The target was a WXG100 family type VII secretion target from Mycobacteroides abscessus.

Target sequence: MKISQVRGWHLSDLTDTATGLRNGAAQLDEHALTVINGMDGVSTNWEGEARDAYAVKVKDHGEEFFQRKQRWNNAAAVLDKGAQQMGLLRDELLKRVDDPAVQQMFNITDDGGVTLKPEYQATRGIVNTCGSACFRRPPFQLIRSVPSPPTG

Starting minibinder: MNPMVRLFLKFMRLLASDDEDDEDSEAAENKKRLKEALKNAFGGDFEEFAKENADAFETLEDLDQ

Structure prediction before any mutation:
Amino acid sequence: MKISQVRGWHLSDLTDTATGLRNGAAQLDEHALTVINGMDGVSTNWEGEARDAYAVKVKDHGEEFFQRKQRWNNAAAVLDKGAQQMGLLRDELLKRVDDPAVQQMFNITDDGGVTLKPEYQATRGIVNTCGSACFRRPPFQLIRSVPSPPTG
Amino acid sequence: MNPMVRLFLKFMRLLASDDEDDEDSEAAENKKRLKEALKNAFGGDFEEFAKENADAFETLEDLDQ
Repeated sequence: MKISQVRGWHLSDLTDTATGLRNGAAQLDEHALTVINGMDGVSTNWEGEARDAYAVKVKDHGEEFFQRKQRWNNAAAVLDKGAQQMGLLRDELLKRVDDPAVQQMFNITDDGGVTLKPEYQATRGIVNTCGSACFRRPPFQLIRSVPSPPTG
Repeated sequence: MNPMVRLFLKFMRLLASDDEDDEDSEAAENKKRLKEALKNAFGGDFEEFAKENADAFETLEDLDQ
């Protein structure tokens, strides 16, 4: 995944989709009420097996709409939560990548590669912006070459 | 459907998946790092939310078709 792809995240697409799902779920409520109210209007004039079969179909449709409404509202909630959390992820990544001190010292490629700028390459105290913050490996797992003394 | 929704669904599948992490390939290492980064950003409560709402992901995938 490339840094330019993360910069291009349009998280409003997630929340707009969630809004559309909530609106669709609300329309399912109105449709279910229309079906149920239609049943009440005809049930006063009906008797027998045909009326009973129709009433079962009305109930089954109402239950189907309710279950679909719940699934759509749950999907909308997941999309909204996702937009919030992806925003935090993007903001954390870009804060580190766009830090002026980091950009002054390193070249950061779009694929996440980090190299020291030429004016710092003679200094062998390597500082990786993401690696230093997230890296807590034992020394012998980090580099197989002879480690430099700490510059401290 | 929207490419952003597809990316979101990819992240949620990764969060909800169990790792068979005895793989030593560079691709498997990168996938593990991405999953860990997503866990840190989304939190453990969101991973449980994603698993409990798996039907929501299927609903979104059906709409993507």

All structures and binding changes described here were predicted by computer, and none was measured.

Round 1 tried Leu38Lys in the binder's second helix, and it ranked lower than the starting design, which remained the template (the best design so far). Leu38 had only grazed the target's Leu89. The variant could not be placed reliably on the target, but a charge probably suited this greasy spot poorly.

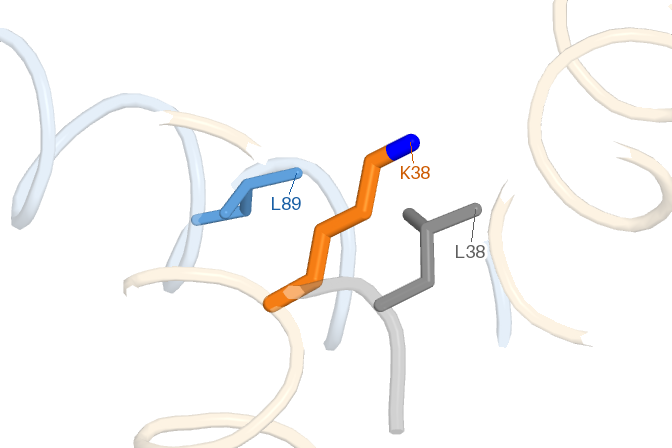
Leu38Lys near target Leu89, with the old side chain in gray, the new one in orange and target residues in blue. Throughout, dashed lines are the polar contacts of just the one model drawn; only those that persist from model to model count as bonds in the text.

With Met1Gln in round 2, computed binding stayed about level, and the swap was not kept. The binder's Met1 sat in its terminal loop without a lasting target contact, so there was presumably little to lose, although the variant's pose was uncertain.

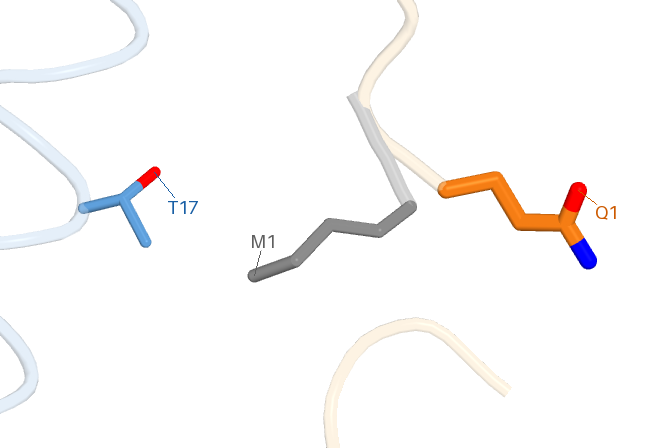
Met1Gln, shown with target Thr17.

Round 3, Phe8Ile, was predicted to weaken binding. From the first helix, Phe8 reached a largely nonpolar patch formed by the target's Leu14, Val78, Leu79, Gly82 and Met86. Isoleucine is hydrophobic too, but smaller and branched near the backbone, so it likely could not span that patch. Its own contacts were unresolved.

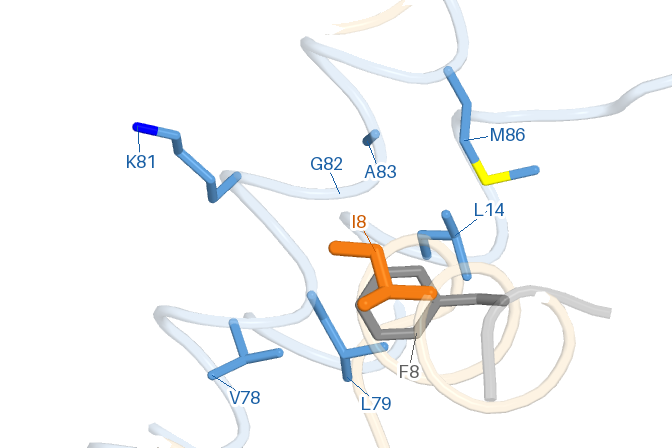
Phe8Ile laid onto the earlier pose, among target residues including Leu14, Val78, Leu79, Gly82 and Met86.

Ala56Lys followed in round 4, and the modelled interaction got weaker. Ala56, in the third helix, rested against the target's Ala75. Two facing alanines let helices approach closely, so a long, charged side chain may have lacked room. No dependable structure emerged to check this.

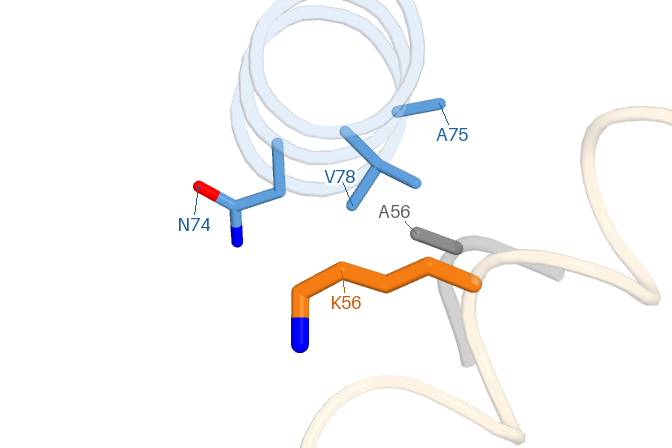
Ala56Lys beside target Asn74, Ala75 and Val78.

Round 5 combined Leu38Tyr/Leu60Phe, and computed binding went down. Leu38 lay at the fringe of the interface, while Leu60, in the third helix, pressed against the target's Ala75 and Leu79. Either aromatic ring could have crowded its surroundings, but with two swaps and no clear pose, neither could be singled out.

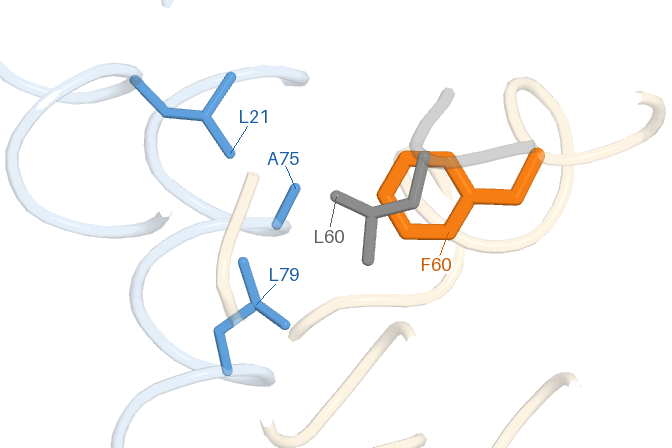
Leu60Phe overlaid on the earlier pose, with target Leu21, Ala75 and Leu79.

In round 6, Ala56Phe was expected to reduce affinity. It replaced the methyl group facing the target's Ala75 with a large ring, and the binder's placement became uncertain. Since lysine had also lost here, size seemed a likelier common cause than charge.

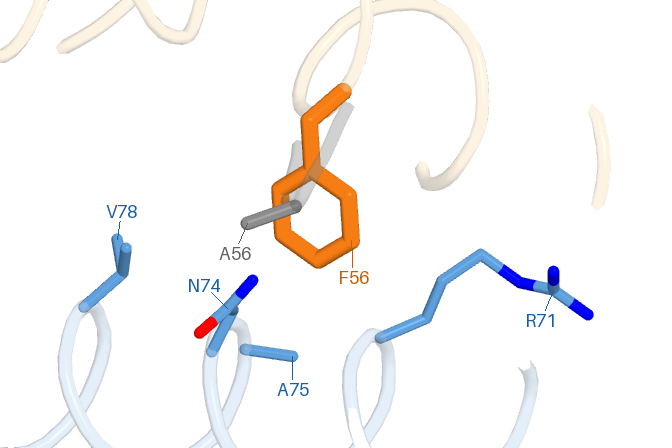
Ala56Phe with target Arg71, Asn74, Ala75 and Val78.

The round 7 pair, Ala41Pro/Leu60Val, ranked lower. In the template, Ala41 of the second helix touched the target's Leu89, and Leu60 met its Ala75 and Leu79. Proline can distort a helix, and valine has less reach than leucine. Either might explain the loss, as the new contacts could not be established.

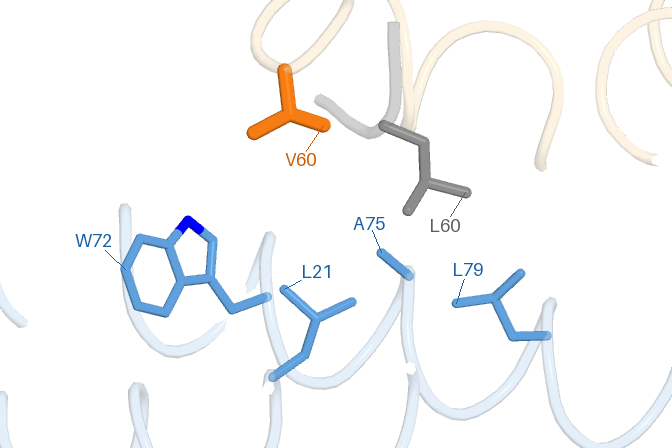
Leu60Val superimposed on the earlier pose, near target Leu21, Trp72, Ala75 and Leu79.

Round 8 made Leu14Val in the binder's first helix, with essentially no change in predicted binding. Neither side chain held a contact with the target, which probably explains why trimming it mattered so little. The template stayed as it was.

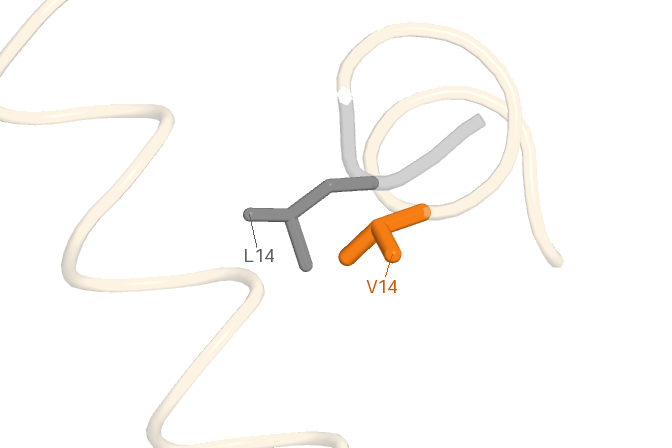
The binder's Leu14Val, with no target residue near enough to draw.

For Phe42Tyr in round 9, the modelled interaction got weaker. Phe42, in the second helix, lay against the target's Gln85 and Met86. Tyrosine adds only a hydroxyl, but that group needs space and, if buried, a hydrogen-bond partner. It may have lacked one or both, though the variant gave no trustworthy pose.

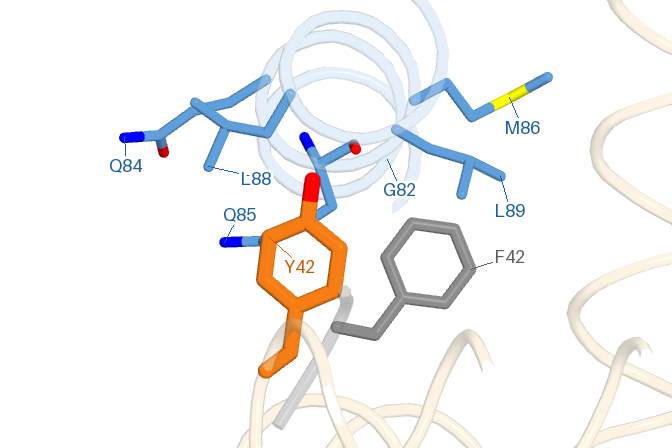
Phe42Tyr laid onto the earlier pose, with target residues including Gln85, Met86 and Leu89.

Round 10 introduced Leu63Ile/Asp64Phe near the end of the third helix, and the pair was predicted to strengthen binding. Leu63 had touched the target's Leu21, whereas Ile63 reached both Leu21 and Trp72. Asp64 had no stable partner, but Phe64 settled against the target's Thr17. Elsewhere, the binder's Thr59 gained a contact with target Arg71, and Phe8 lost its contact with target Met86.

The likely benefit was a longer nonpolar face on this helix, though the credit could not be divided between the swaps. Both went into the new template.

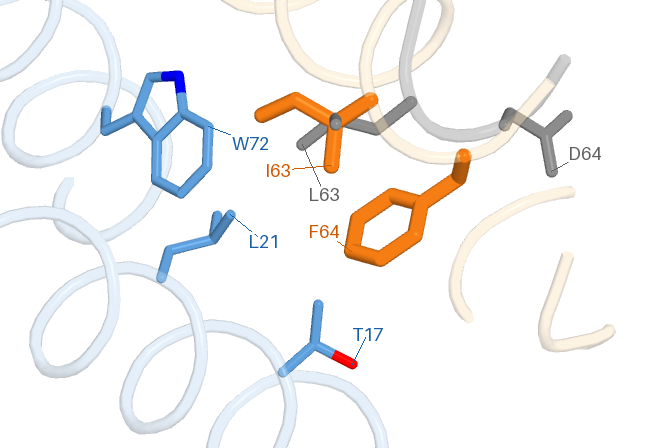
Leu63Ile/Asp64Phe with target Thr17, Leu21 and Trp72.

In round 11, Leu38Glu sent computed binding sharply down. Leu38 had no persistent target contact in this template, and the variant could not be positioned with confidence, so contacts did not explain the drop. Given the lysine result, either charge appeared unwelcome, perhaps because leucine supported the binder's own fold.

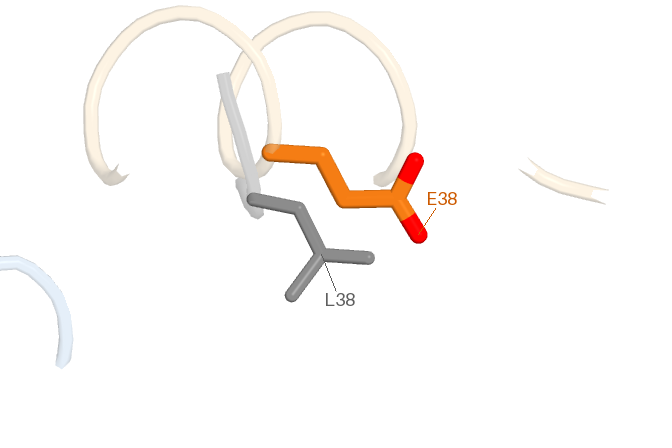
Leu38Glu overlaid on the earlier pose, with no target residue within drawing range.

Round 12, Ile63Ala, ranked far lower than the template. Ile63 had bridged the target's Leu21 and Trp72, which a lone methyl group would struggle to do. The variant's pose was unclear, but the loss suggested that hydrophobic bulk mattered here. It did not show whether isoleucine beat the original leucine.

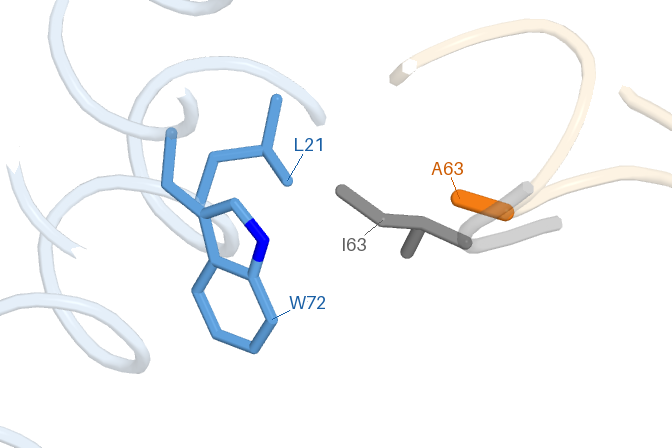
Ile63Ala beside target Leu21 and Trp72.

Glu36Lys, in round 13, left expected affinity about the same and was not adopted. Neither the acid nor the base at this second-helix position engaged the target steadily, so reversing the charge apparently disturbed little.

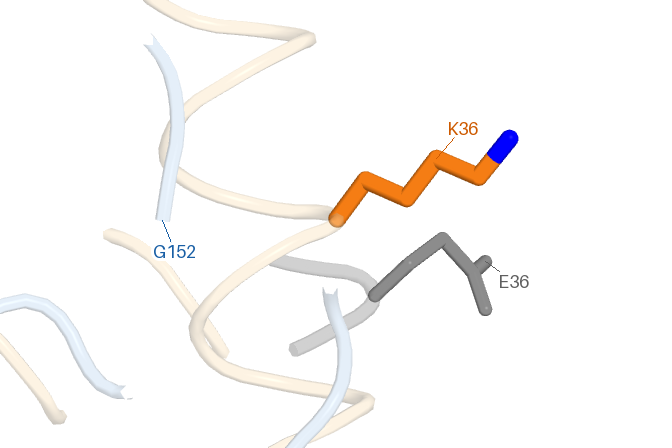
Glu36Lys, shown with target Gly152.

Round 14 tried Glu36Gln, which ranked about level with the template and was also set aside. Glutamine found no regular partner on the target either. With negative, positive and neutral side chains faring alike, position 36 looked indifferent to charge.

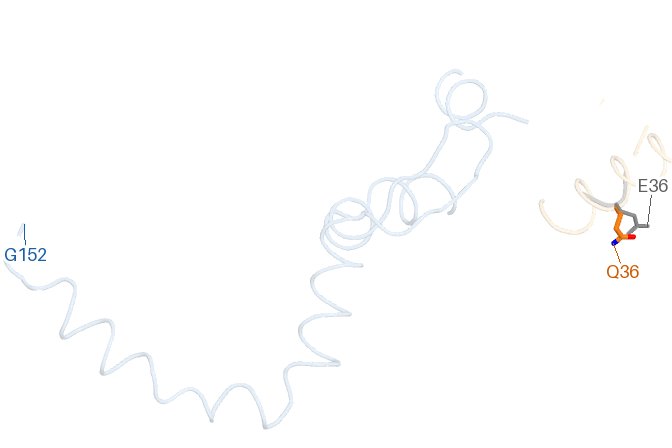
Glu36Gln, shown with target Gly152.

With Leu34Gln in round 15, computed binding went up, and the swap joined the template. Neither residue at this second-helix site made a sustained target contact, and the only contact change was that the binder's Ala56 no longer touched target Ala75. That did not explain the gain. A polar side chain may have subtly altered how the binder's helices sat together.

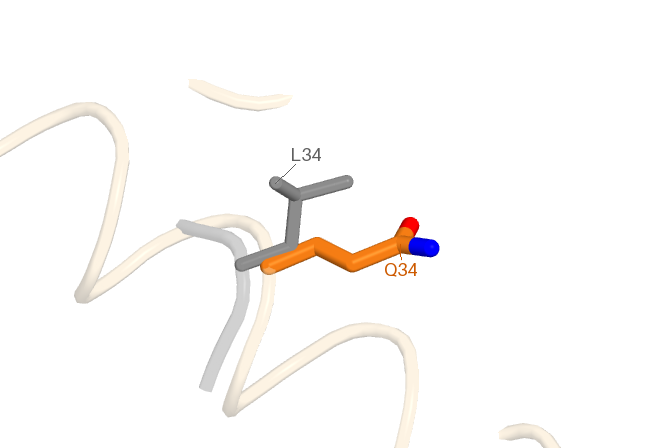
Leu34Gln, with no target residue close enough to appear.

Ala37Ile, in round 16, was expected to enhance affinity and was carried forward. Ala37, also in the second helix, had made no steady contact, while the larger isoleucine reached Ser132 in a target loop. The neighbouring Leu38 also picked up the target's Met1. The extra bulk plausibly filled a gap and extended the interface toward these loop residues.

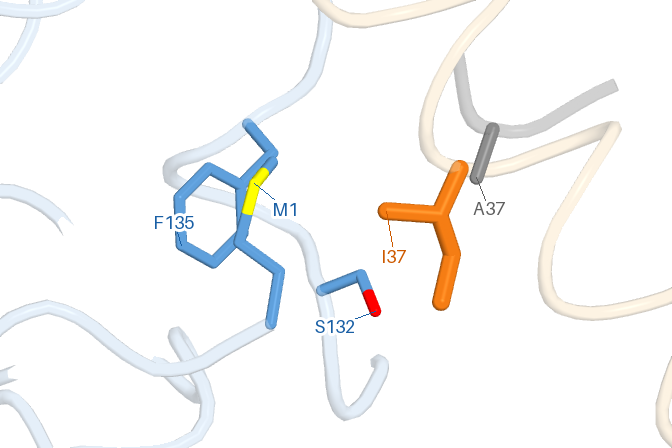
Ala37Ile with target Met1, Ser132 and Phe135.

Round 17 tested Asn40Arg in the same helix, and the modelled interaction got weaker. Asn40 had shared a backbone-to-backbone hydrogen bond with the target's Arg137. Arg40 lacked that bond and put its positive charge near the target's Arg144. The binder's Phe11 and Leu38 also lost target Met1, and Ile37 lost target Ser132. Repulsion between the arginines may have loosened this whole side of the interface.

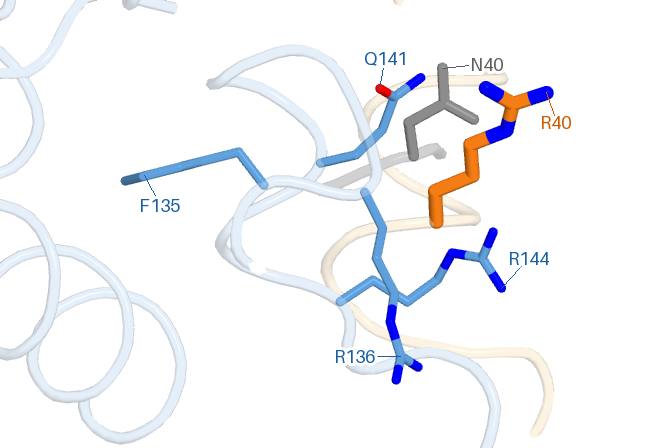
Asn40Arg among target Phe135, Arg136, Gln141 and Arg144.

In round 18, Phe46Leu was predicted to weaken binding and was dropped. In the template, Phe46 of the third helix covered the target's Gly82 and Gln85, but leucine retained only Gln85. Glycine leaves a shallow hollow on a helix surface, which the flat ring probably filled better than the shorter side chain.

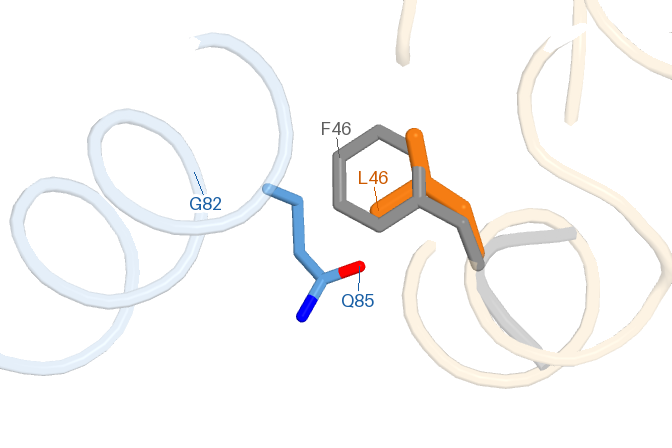
Phe46Leu next to target Gly82 and Gln85.

The best design overall was the template from round 16, carrying Leu34Gln/Ala37Ile/Leu63Ile/Asp64Phe. It ranked far higher than the start, and its interface was predicted with confidence.

Final sequence: MNPMVRLFLKFMRLLASDDEDDEDSEAAENKKRQKEILKNAFGGDFEEFAKENADAFETLEDIFQ

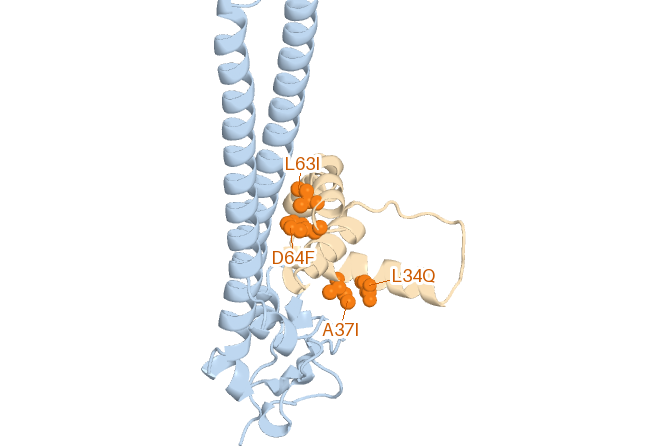
The whole final complex, with the target in pale blue, the binder in pale orange and side chains that differ from the start as orange spheres.

Against this target, the predictions favored a broad, closely fitted hydrophobic face. In the binder's first helix, Met4, Val5, Leu7 and Phe11 covered the region around the target's Trp9, Leu14 and Met86, though none was varied. Phenylalanine was preferred over isoleucine at binder position 8, tyrosine at 42 and leucine at 46, all facing the target helix between Val78 and Leu89. The third helix did best with a small residue at 56 and substantial nonpolar side chains at 63 and 64, against the target's Thr17, Leu21 and Trp72. The binder's Ala41 and Leu60 also lined the interface, but were changed only in pairs.

In the second helix, the predictions favored glutamine at 34, isoleucine at 37 and leucine at 38, with Asn40 and Ala41 forming backbone hydrogen bonds to the target's Arg137 and Phe135, respectively. They disfavored charge at binder position 38, arginine at 40, bulk at 56 and a side chain cut back to alanine at 63. The swaps tried at binder positions 1, 14 and 36 made little computed difference.